The target was a bacterial cytosolic protein, or possibly one domain of it.

Target sequence: MMSGTHKHRKNIVNRLARIEGHVRAVKQMAQEDRDCGDLLIQLAAIRSALDNCGKLILKDHLEGCVMEAVRNSDEAVVVKLNEAIDKYIK

Starting antibody Fv, with its heavy chain (HC) and light chain (LC) each numbered sequentially: VH: QITLKESGPTLVKPTQTLTLTCTFSGFSLRDSGVILSWIRQPPGKALEWLASIDFVGLTYNNPSLKSRLTVTKDTSKNQVVLTMTNMDPVDTATYYCARGNEFGGDFHGFDIWGQGTLVTVSS VL: DIQMTQSPSSLSTSVGDRVTITCRASQDIDDELAWYQQKPGKAPKLLIYAADTLQSGVASRFSGSGSGTDFTFTISSLQPEDVATYFCQQGFDDPYTFGQGTKLEIK

The two are predicted to dock like this:
Amino acid sequence: MMSGTHKHRKNIVNRLARIEGHVRAVKQMAQEDRDCGDLLIQLAAIRSALDNCGKLILKDHLEGCVMEAVRNSDEAVVVKLNEAIDKYIK
Amino acid sequence: QITLKESGPTLVKPTQTLTLTCTFSGFSLRDSGVILSWIRQPPGKALEWLASIDFVGLTYNNPSLKSRLTVTKDTSKNQVVLTMTNMDPVDTATYYCARGNEFGGDFHGFDIWGQGTLVTVSS
Amino acid sequence: DIQMTQSPSSLSTSVGDRVTITCRASQDIDDELAWYQQKPGKAPKLLIYAADTLQSGVASRFSGSGSGTDFTFTISSLQPEDVATYFCQQGFDDPYTFGQGTKLEIK
């Protein structure tokens, strides 16, 4: 992890902590036999939170790689990373 | 119609504990992504976020006030309660209850606010 | 804590004029910025969230732009009812923090 990930490290850790708390709460809802619709809505929220956290991690990593690629004049690295982002975010 | 209303004492002495209740209607704290927050505004000054409670019951406190703040909910009464210990004259402010949304972990602002209640801390 | 710095602190302009207010974050907050309007004795009203998304029911003359650290709020044509104080707020990281506000007056 290069310099880019340190830029948002606190936010990423906080997002993961909230996701951990959400998963724990949904487990308790399932133990209490809560409505399946409610469980699915919460699972969708958890999945969205994981996706958004992953996108932020990827953006931070990519920014670091782009700066390194520009410094080393290797623009093919930037193209590959943009393609990977497009596939992940789709 | 969505509403929020703050209630509690308007005058508190230094060192006492403040308890404010936010009573809401038109939505549920269990609605996905809902977050209910306490925000204060000292006279003529910027807004300051105090604490939040989210739809699964997790609480988040402003670190500068962390040990003084407790937020609880009573889903059956549609209430969220703020307790703030060891009040000081610098805590004199209008206290707001506000609703926000953080579905997917992204915060979308505080879209509904109560009218606010002025709490004065003095002898 | 992420500090939010607004400029100008106040401005006075004419009905029909374009109004621009800026907000700078002390660190990158992506696009997690909101703008509020507050009239004397009233609670804030959310106008814009996610830097550029207009809240439902808010007039189209209000807009926002920016990402990262520099954000702009615009009123395309000032109306008499727009006299208020305007605040930015970051929702990226706790504690959530607000700008000091910009007081808007009409000449």
């Amino acid at each position: 992890m290069m310099s880019g990930t340190h830029k948002h490290r606190k936010n990423i850790v906080n997002r993961l902590a909230r996701i951990e708390g959400h998963v724990r709460a949904v487990k308790q809802m399932a133990q209490e036999d809560r409505d399946c619709g409610d469980l699915l809505i919460q699972l969708a929220a958890i999945r969205s939170a994981l996706d958004n956290c992953g996108k932020l991690i990827l953006k931070d990593h990519l920014e670091g790689c782009v700066m390194e690629a520009v410094r080393n004049s290797d623009e093919a690295v930037v193209v590959k990373l943009n393609e990977a982002i497009d596939k992940y975010i789709k | 119609q969505i509403t929020l209303k703050e209630s509690g004492p308007t005058l508190v002495k230094p060192t006492q504990t403040l308890t404010l209740t936010c009573t809401f209607s038109g939505f549920s704290l269990r609605d996905s992504g809902v977050i209910l927050s306490w925000i204060r505004q000292p006279p003529g000054k910027a807004l300051e976020w105090l604490a939040s409670i989210d739809f699964v019951g997790l609480t988040y406190n402003n670190p500068s006030l962390k040990s003084r703040l407790t937020v609880t909910k009573d889903t059956s009464k549609n209430q969220v309660v703020l307790t703030m210990t060891n009040m000081d004259p610098v805590d004199t402010a209008t206290y707001y209850c506000a609703r926000g949304n953080e579905f997917g972990g992204d915060f979308h602002g505080f879209d509904i606010w109560g009218q606010g209640t002025l709490v004065t801390v003095s002898s | 804590d992420i500090q939010m710095t607004q400029s100008p602190s106040s401005l006075s302009t004419s009905v029909g004029d374009r109004v621009t207010i800026t907000c700078r974050a002390s660190q990158d907050i992506d696009d997690e910025l909101a703008w509020y309007q507050q009239k004397p004795g009233k609670a804030p009203k959310l106008l814009i969230y996610a830097a550029d998304t207009l809240q439902s029911g808010v007039a189209s003359r209000f807009s926002g732009s920016g990402s990262g650290t520099d954000f702009t709020f615009t009123i395309s044509s000032l109306q008499p009812e727009d006299v208020a104080t305007y605040f930015c707020q970051q929702g990226f990281d706790d504690p959530y923090t607000f700008g000091q506000g910009t007081k808007l007056e009409i000449k």

All structures and binding effects described here were predicted by computer, and none was measured in an experiment.

## Design 1: HC 56 and LC 93

HC V56S + LC D93Y performed about as well in silico as the starting antibody, which remained the baseline. The valine had packed against target H22 and A25, which the smaller serine only grazed. The tyrosine traded aspartate's hydrogen bond with target N14 for one with the K7 backbone, while still resting against K10 and N11.

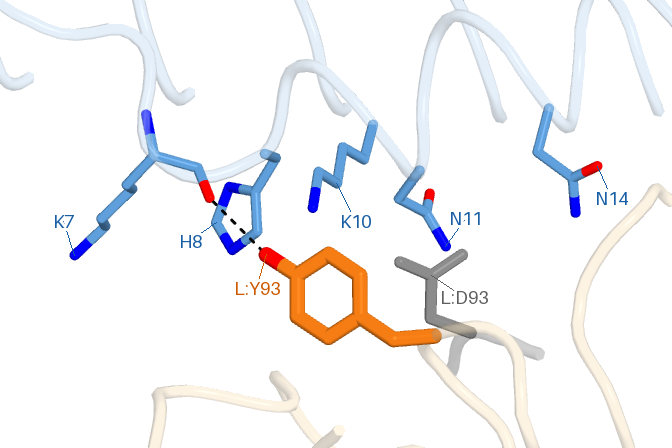
LC D93Y near target K7, K10, N11 and N14, with the old side chain in gray, the new one in orange and target residues in blue. In every panel, a dashed line is a polar contact in that particular model; some don't hold up in repeat predictions, and the text doesn't count them.

## Design 2: A glycine and a charge reversal

HC R30Y + HC L58S + HC G104H + LC D94K underperformed in silico. The backbone of HC G104 had hydrogen-bonded to target N52, and LC D94 had formed a salt bridge with target R18. No reliable pose emerged, but histidine may have crowded the loop, and lysine may have repelled the arginine.

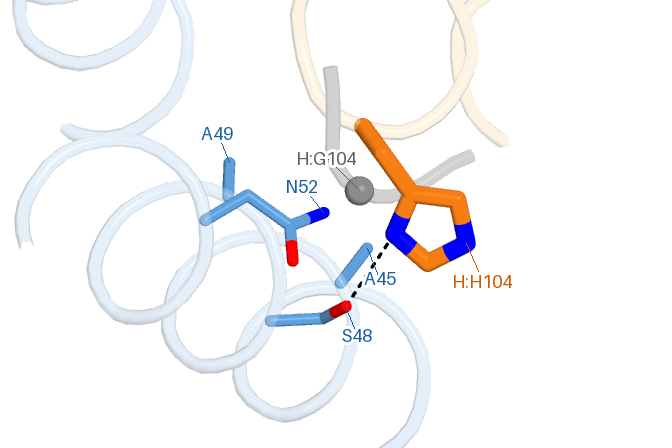
HC G104H beside target A45, S48, A49 and N52.

## Design 3: The third light-chain loop

LC D94E + LC Y96N made little predicted difference and was set aside. The longer glutamate preserved the salt bridge to target R18, while a backbone hydrogen bond to K10 replaced the bond to N14. LC Y96 had only brushed target R18, so there was little contact to lose.

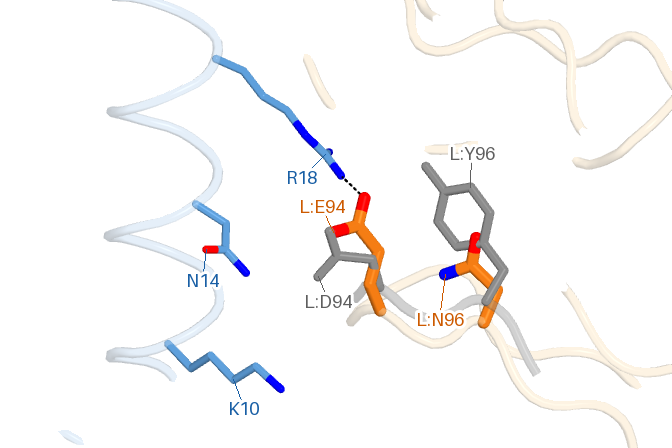
LC D94E + LC Y96N with target K10, N14 and R18.

## Design 4: A hydroxyl and an amide

With HC F55Y + LC D28Q, the design roughly matched the baseline in silico, and neither change was kept. HC F55 had packed against target H22, and LC D28 had paired with target K7. Neutral glutamine cannot form that salt bridge, but the pose was too uncertain to show whether anything compensated.

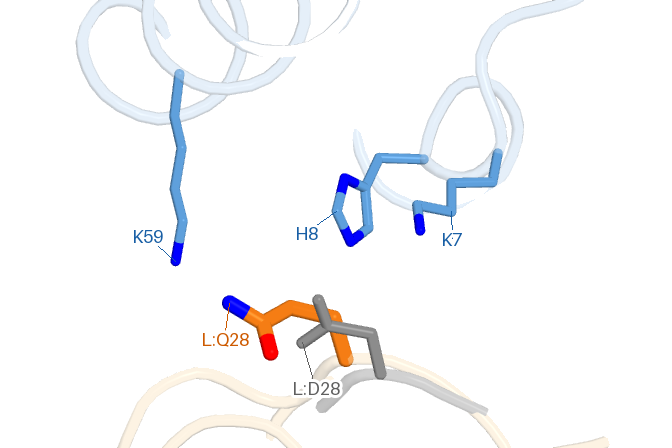
LC D28Q near target K7, H8 and K59.

## Design 5: Changes across three loops

HC R30S + HC S32L + HC D54N + LC F92Y outperformed the starting antibody in silico and became the baseline. Serine removed a positive charge close to target R34, and leucine packed against the hydrophobic target I41. The tyrosine hydrogen-bonded to target H8 and kept the N11 contacts, though phenylalanine's packing against H8 and L56 was lost. HC 54 made no steady contact in either form, while HC F103 gained packing against target S48. Charge relief, packing and the new bond could all have contributed.

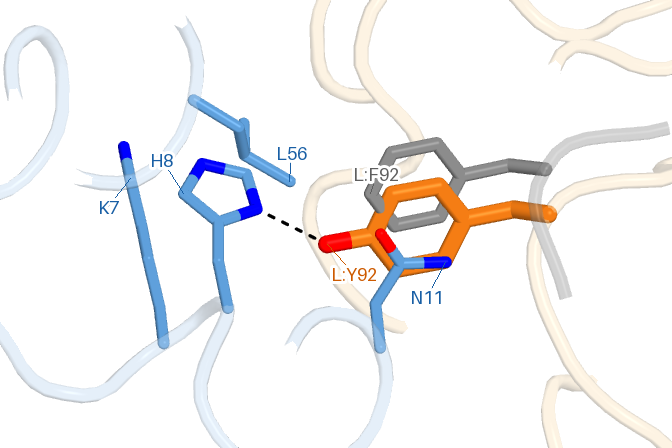
LC F92Y among target K7, H8, N11 and L56.

## Design 6: Isoleucines and glycines

In silico, HC V56I + HC Y60I + HC G105E + LC D30G underperformed badly. Glycine could not maintain the salt bridge from LC D30 to target K59, and HC Y60 lost the ring that had lain against target R18. Glutamate may also have been too large for HC 105, near target R15 and A49, although there was no dependable pose to check.

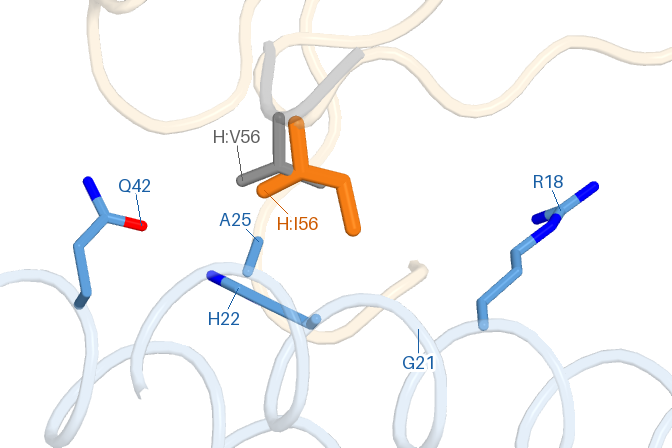
HC V56I near target G21, H22 and A25.

## Design 7: Redistributing bulk

The next design, HC V56M + HC D106W + LC Q27F + LC Y92S, underperformed in silico. HC D106 had formed a salt bridge with target R15 and a hydrogen bond with N52, while LC Y92 had engaged target H8 and N11. The new contacts were unresolved, but tryptophan lacks the charge for the first site, and serine was probably too short for the second.

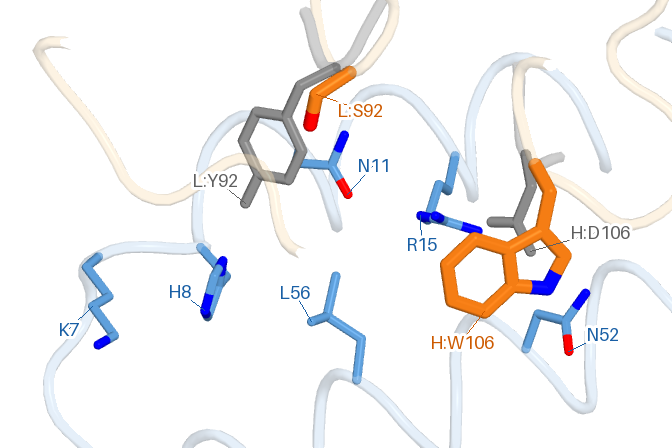
LC Y92S + HC D106W laid onto the earlier design's pose, with target H8, N11, R15 and N52.

## Design 8: Two rings, an acid and a lysine

HC L58F + HC E102D + LC D28Y + LC Y92K underperformed by a wide margin in silico. The light chain lost the acid paired with target K7 and gained a positive charge where tyrosine had bonded to target H8. That plausibly suited this basic patch poorly, though the design could not be placed reliably. A bulkier HC 58, against target G21, may also have mattered.

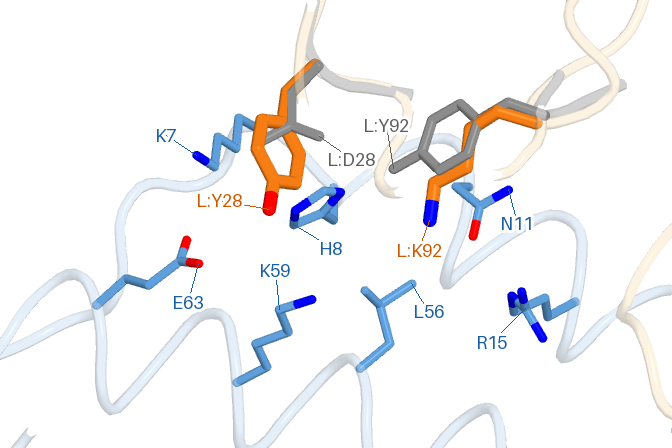
LC Y92K + LC D28Y overlaid on the earlier design's pose, near target K7, H8, N11 and K59.

## Design 9: LC 28 and LC 92

LC D28E + LC Y92R also underperformed in silico. This time an acid remained available for target K7, but arginine replaced the tyrosine at target H8 and N11. With no trustworthy pose, either the added positive charge or the acid's longer reach could have been responsible.

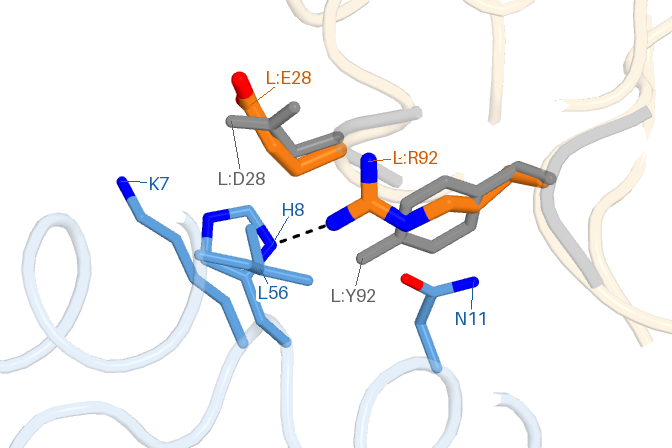
LC Y92R + LC D28E beside target K7, H8, N11 and L56.

## Design 10: One leucine out, another in

HC L58Q + LC D30L outperformed the baseline in silico, and both changes were carried forward. Where HC L58 had rested on target G21, glutamine's amide hydrogen-bonded to the target A17 backbone. LC 30 exchanged its salt bridge with target K59 for packing against H8 and L56. Exposed salt bridges compete with water, so nonpolar contact may have been worth more here. Elsewhere, HC L32 gained packing against target A45, while HC D106 lost its bond to target N52 and LC D93 its packing against target N11.

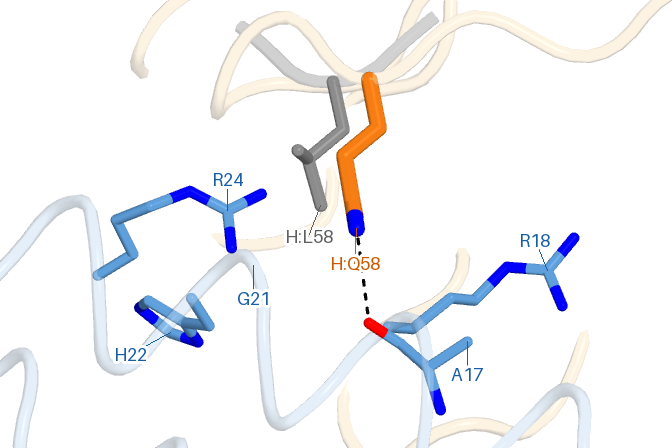
HC L58Q with target A17, R18 and G21.

## Design 11: Two starting residues revisited

Reverting two positions with LC L30D + LC Y92F gave a design that strongly underperformed in silico. It removed both the leucine against target H8 and L56 and the tyrosine hydroxyl available to H8. The new pose was uncertain, but the result suggested that this patch mattered, without separating the two changes.

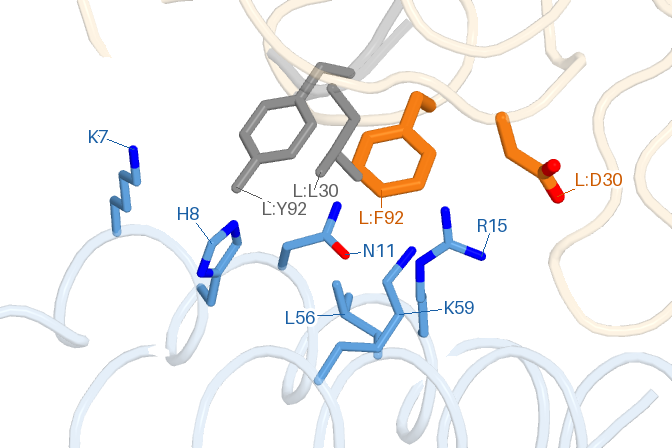
LC Y92F + LC L30D near target H8, N11, L56 and K59.

## Design 12: The third loop of each chain

HC G105Y + HC D106E + LC Y92N + LC D94R fell far below the baseline in silico. HC G105 had bonded to target R15 through its backbone, next to the HC D106 salt bridge, and larger side chains may have disrupted both. The light chain also lost its ring against target H8 and gained a positive charge near target K10. No clear pose distinguished these explanations.

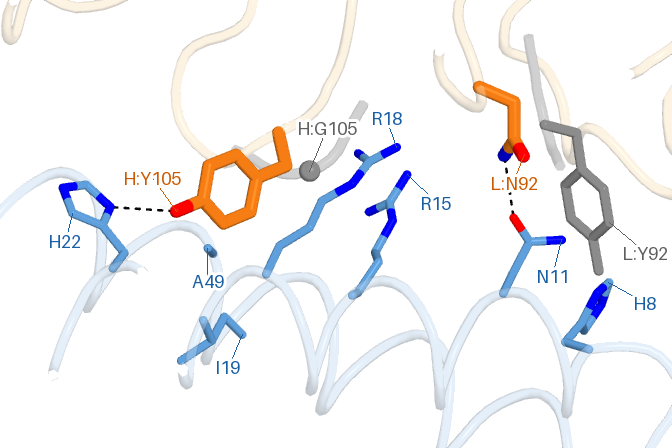
HC G105Y + LC Y92N with target H8, N11, R15 and R18.

## Design 13: HC 101 and LC 94

The pair HC N101Y + LC D94E outperformed in silico and became the new baseline. HC 101 had no steady target contact before or after, and LC 94 went from a backbone bond with target K10 to glancing contact. HC G105 gained a backbone bond to target R18, while HC Y60 lost its bond and packing there and HC F103 lost its packing against target A45. These contacts did not readily explain the gain, though the tyrosine may have reshaped its loop.

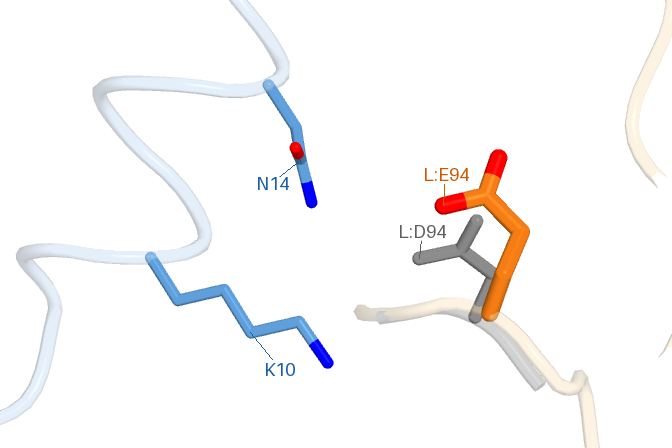
LC D94E beside target K10 and N14.

## Design 14: Fewer light-chain acids

LC D31N + LC E32Q + LC D52S + LC Y96L outperformed the baseline in silico, and all four changes were kept. None of the new residues touched the target steadily, and LC 32 gave up a salt bridge to target R15. The contacts left the improvement unexplained. Removing three acids may have eased repulsion within the antibody's own loops.

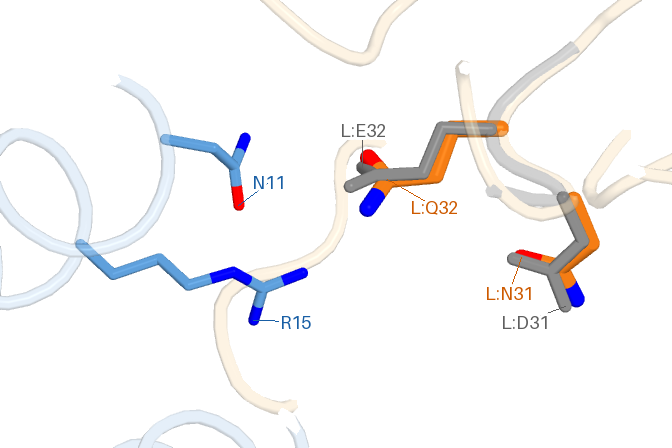
LC E32Q + LC D31N with target N11 and R15.

## Design 15: Acids and aromatics

HC E102D + HC G105Y + LC Q32E + LC Y92F underperformed sharply in silico. In the baseline, target R18 was held by packing and a salt bridge from HC E102 and a backbone bond from HC G105. A shorter acid and a bulky ring may have disturbed that arrangement, while phenylalanine lacked the hydroxyl for target H8. The new contacts could not be modelled with confidence.

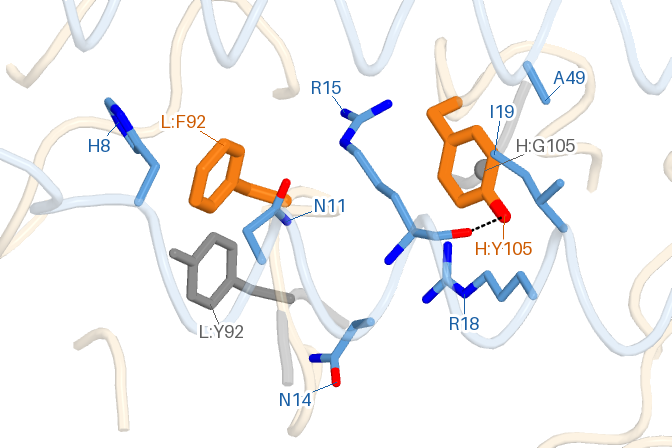
HC G105Y + LC Y92F near target H8, N11, R15 and R18.

## Design 16: More polar side chains

With HC F55H + LC Y92Q, the design underperformed in silico. Histidine still packed against target H22 and added hydrogen bonds to H22 and Q42, and HC Y60 regained packing against target R18. Glutamine kept tyrosine's bonds to target H8 and N11 but lost the packing against H8. The extra hydrogen bonds perhaps failed to repay that loss and the cost of pulling polar groups out of water.

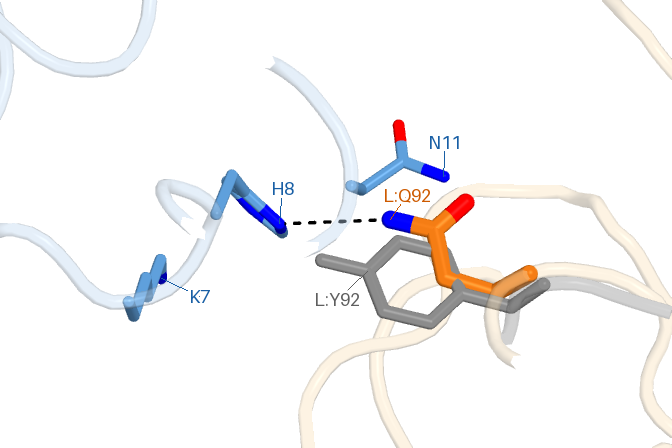
LC Y92Q beside target K7, H8 and N11.

## Design 17: Larger aromatics and a leucine

HC F55Y + HC Y60W + HC D106L + LC Y92W underperformed heavily in silico. The new HC Y55 bonded to target H22 and HC W60 packed against target R18, but leucine abolished the salt bridge to target R15. LC W92 left target H8 to lie against R15 and L56. Among other shifts, LC D28 switched from target K7 to K59, and HC G105 from target R18 to R15. The lost charge pairing and H8 contacts probably outweighed the additions.

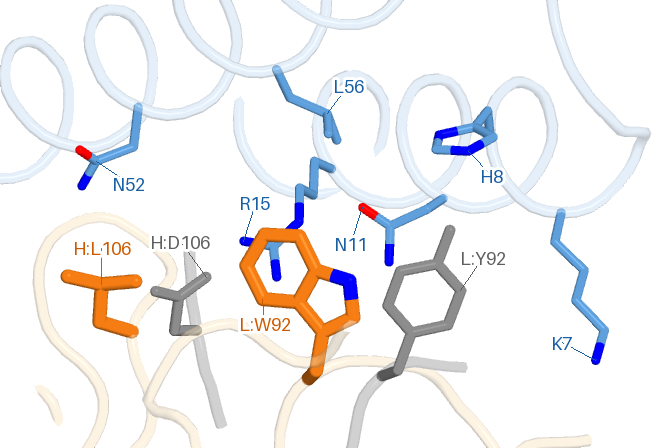
LC Y92W + HC D106L with target H8, N11, R15, N52 and L56.

## The resulting antibody

Design 14 was the best overall and far outperformed the starting antibody in silico, with moderate confidence in its predicted interface. It combined the changes from designs 5, 10, 13 and 14.

Final sequence: VH: QITLKESGPTLVKPTQTLTLTCTFSGFSLSDLGVILSWIRQPPGKALEWLASINFVGQTYNNPSLKSRLTVTKDTSKNQVVLTMTNMDPVDTATYYCARGYEFGGDFHGFDIWGQGTLVTVSS VL: DIQMTQSPSSLSTSVGDRVTITCRASQDILNQLAWYQQKPGKAPKLLIYAASTLQSGVASRFSGSGSGTDFTFTISSLQPEDVATYFCQQGYDEPLTFGQGTKLEIK

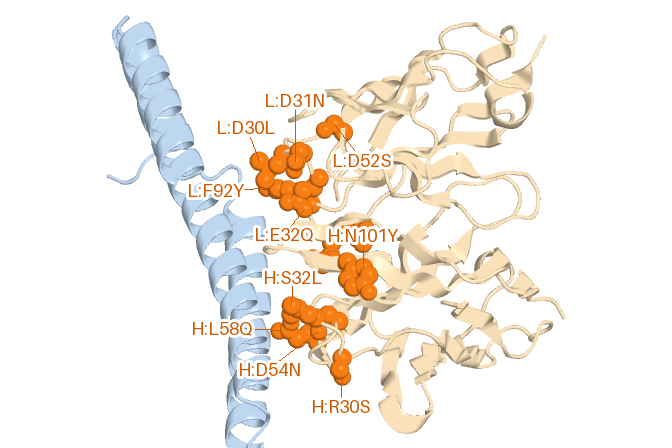
The whole final complex, with the target in pale blue, the binder in pale orange and side chains that differ from the start as orange spheres.

## What this target wants from a binder

The predictions favored well-placed acids against the target's basic residues: LC D28 at K7, HC D106 at R15 and HC E102 at R18. Not every acid was needed, since the best design had neutral residues at LC 30, 31, 32 and 52. It retained glycines at HC 104 and 105, whose backbones bonded to target N52 and R18.

Around target H8, the predictions favored leucine at LC 30 and tyrosine at LC 92, which offered both a ring and a hydroxyl. Every design that replaced this tyrosine underperformed, although each carried other changes too. Further nonpolar packing came from HC L32 against target A45, HC F55 against target H22 and HC V56 against target H22 and A25. HC Q58 supplied an amide for the target A17 backbone.

The predictions argued against positive charge at LC 92 or 94, larger residues in place of the two glycines, and loss of the acid at HC 106. Because the changes always came in groups, these remained inferences from combinations.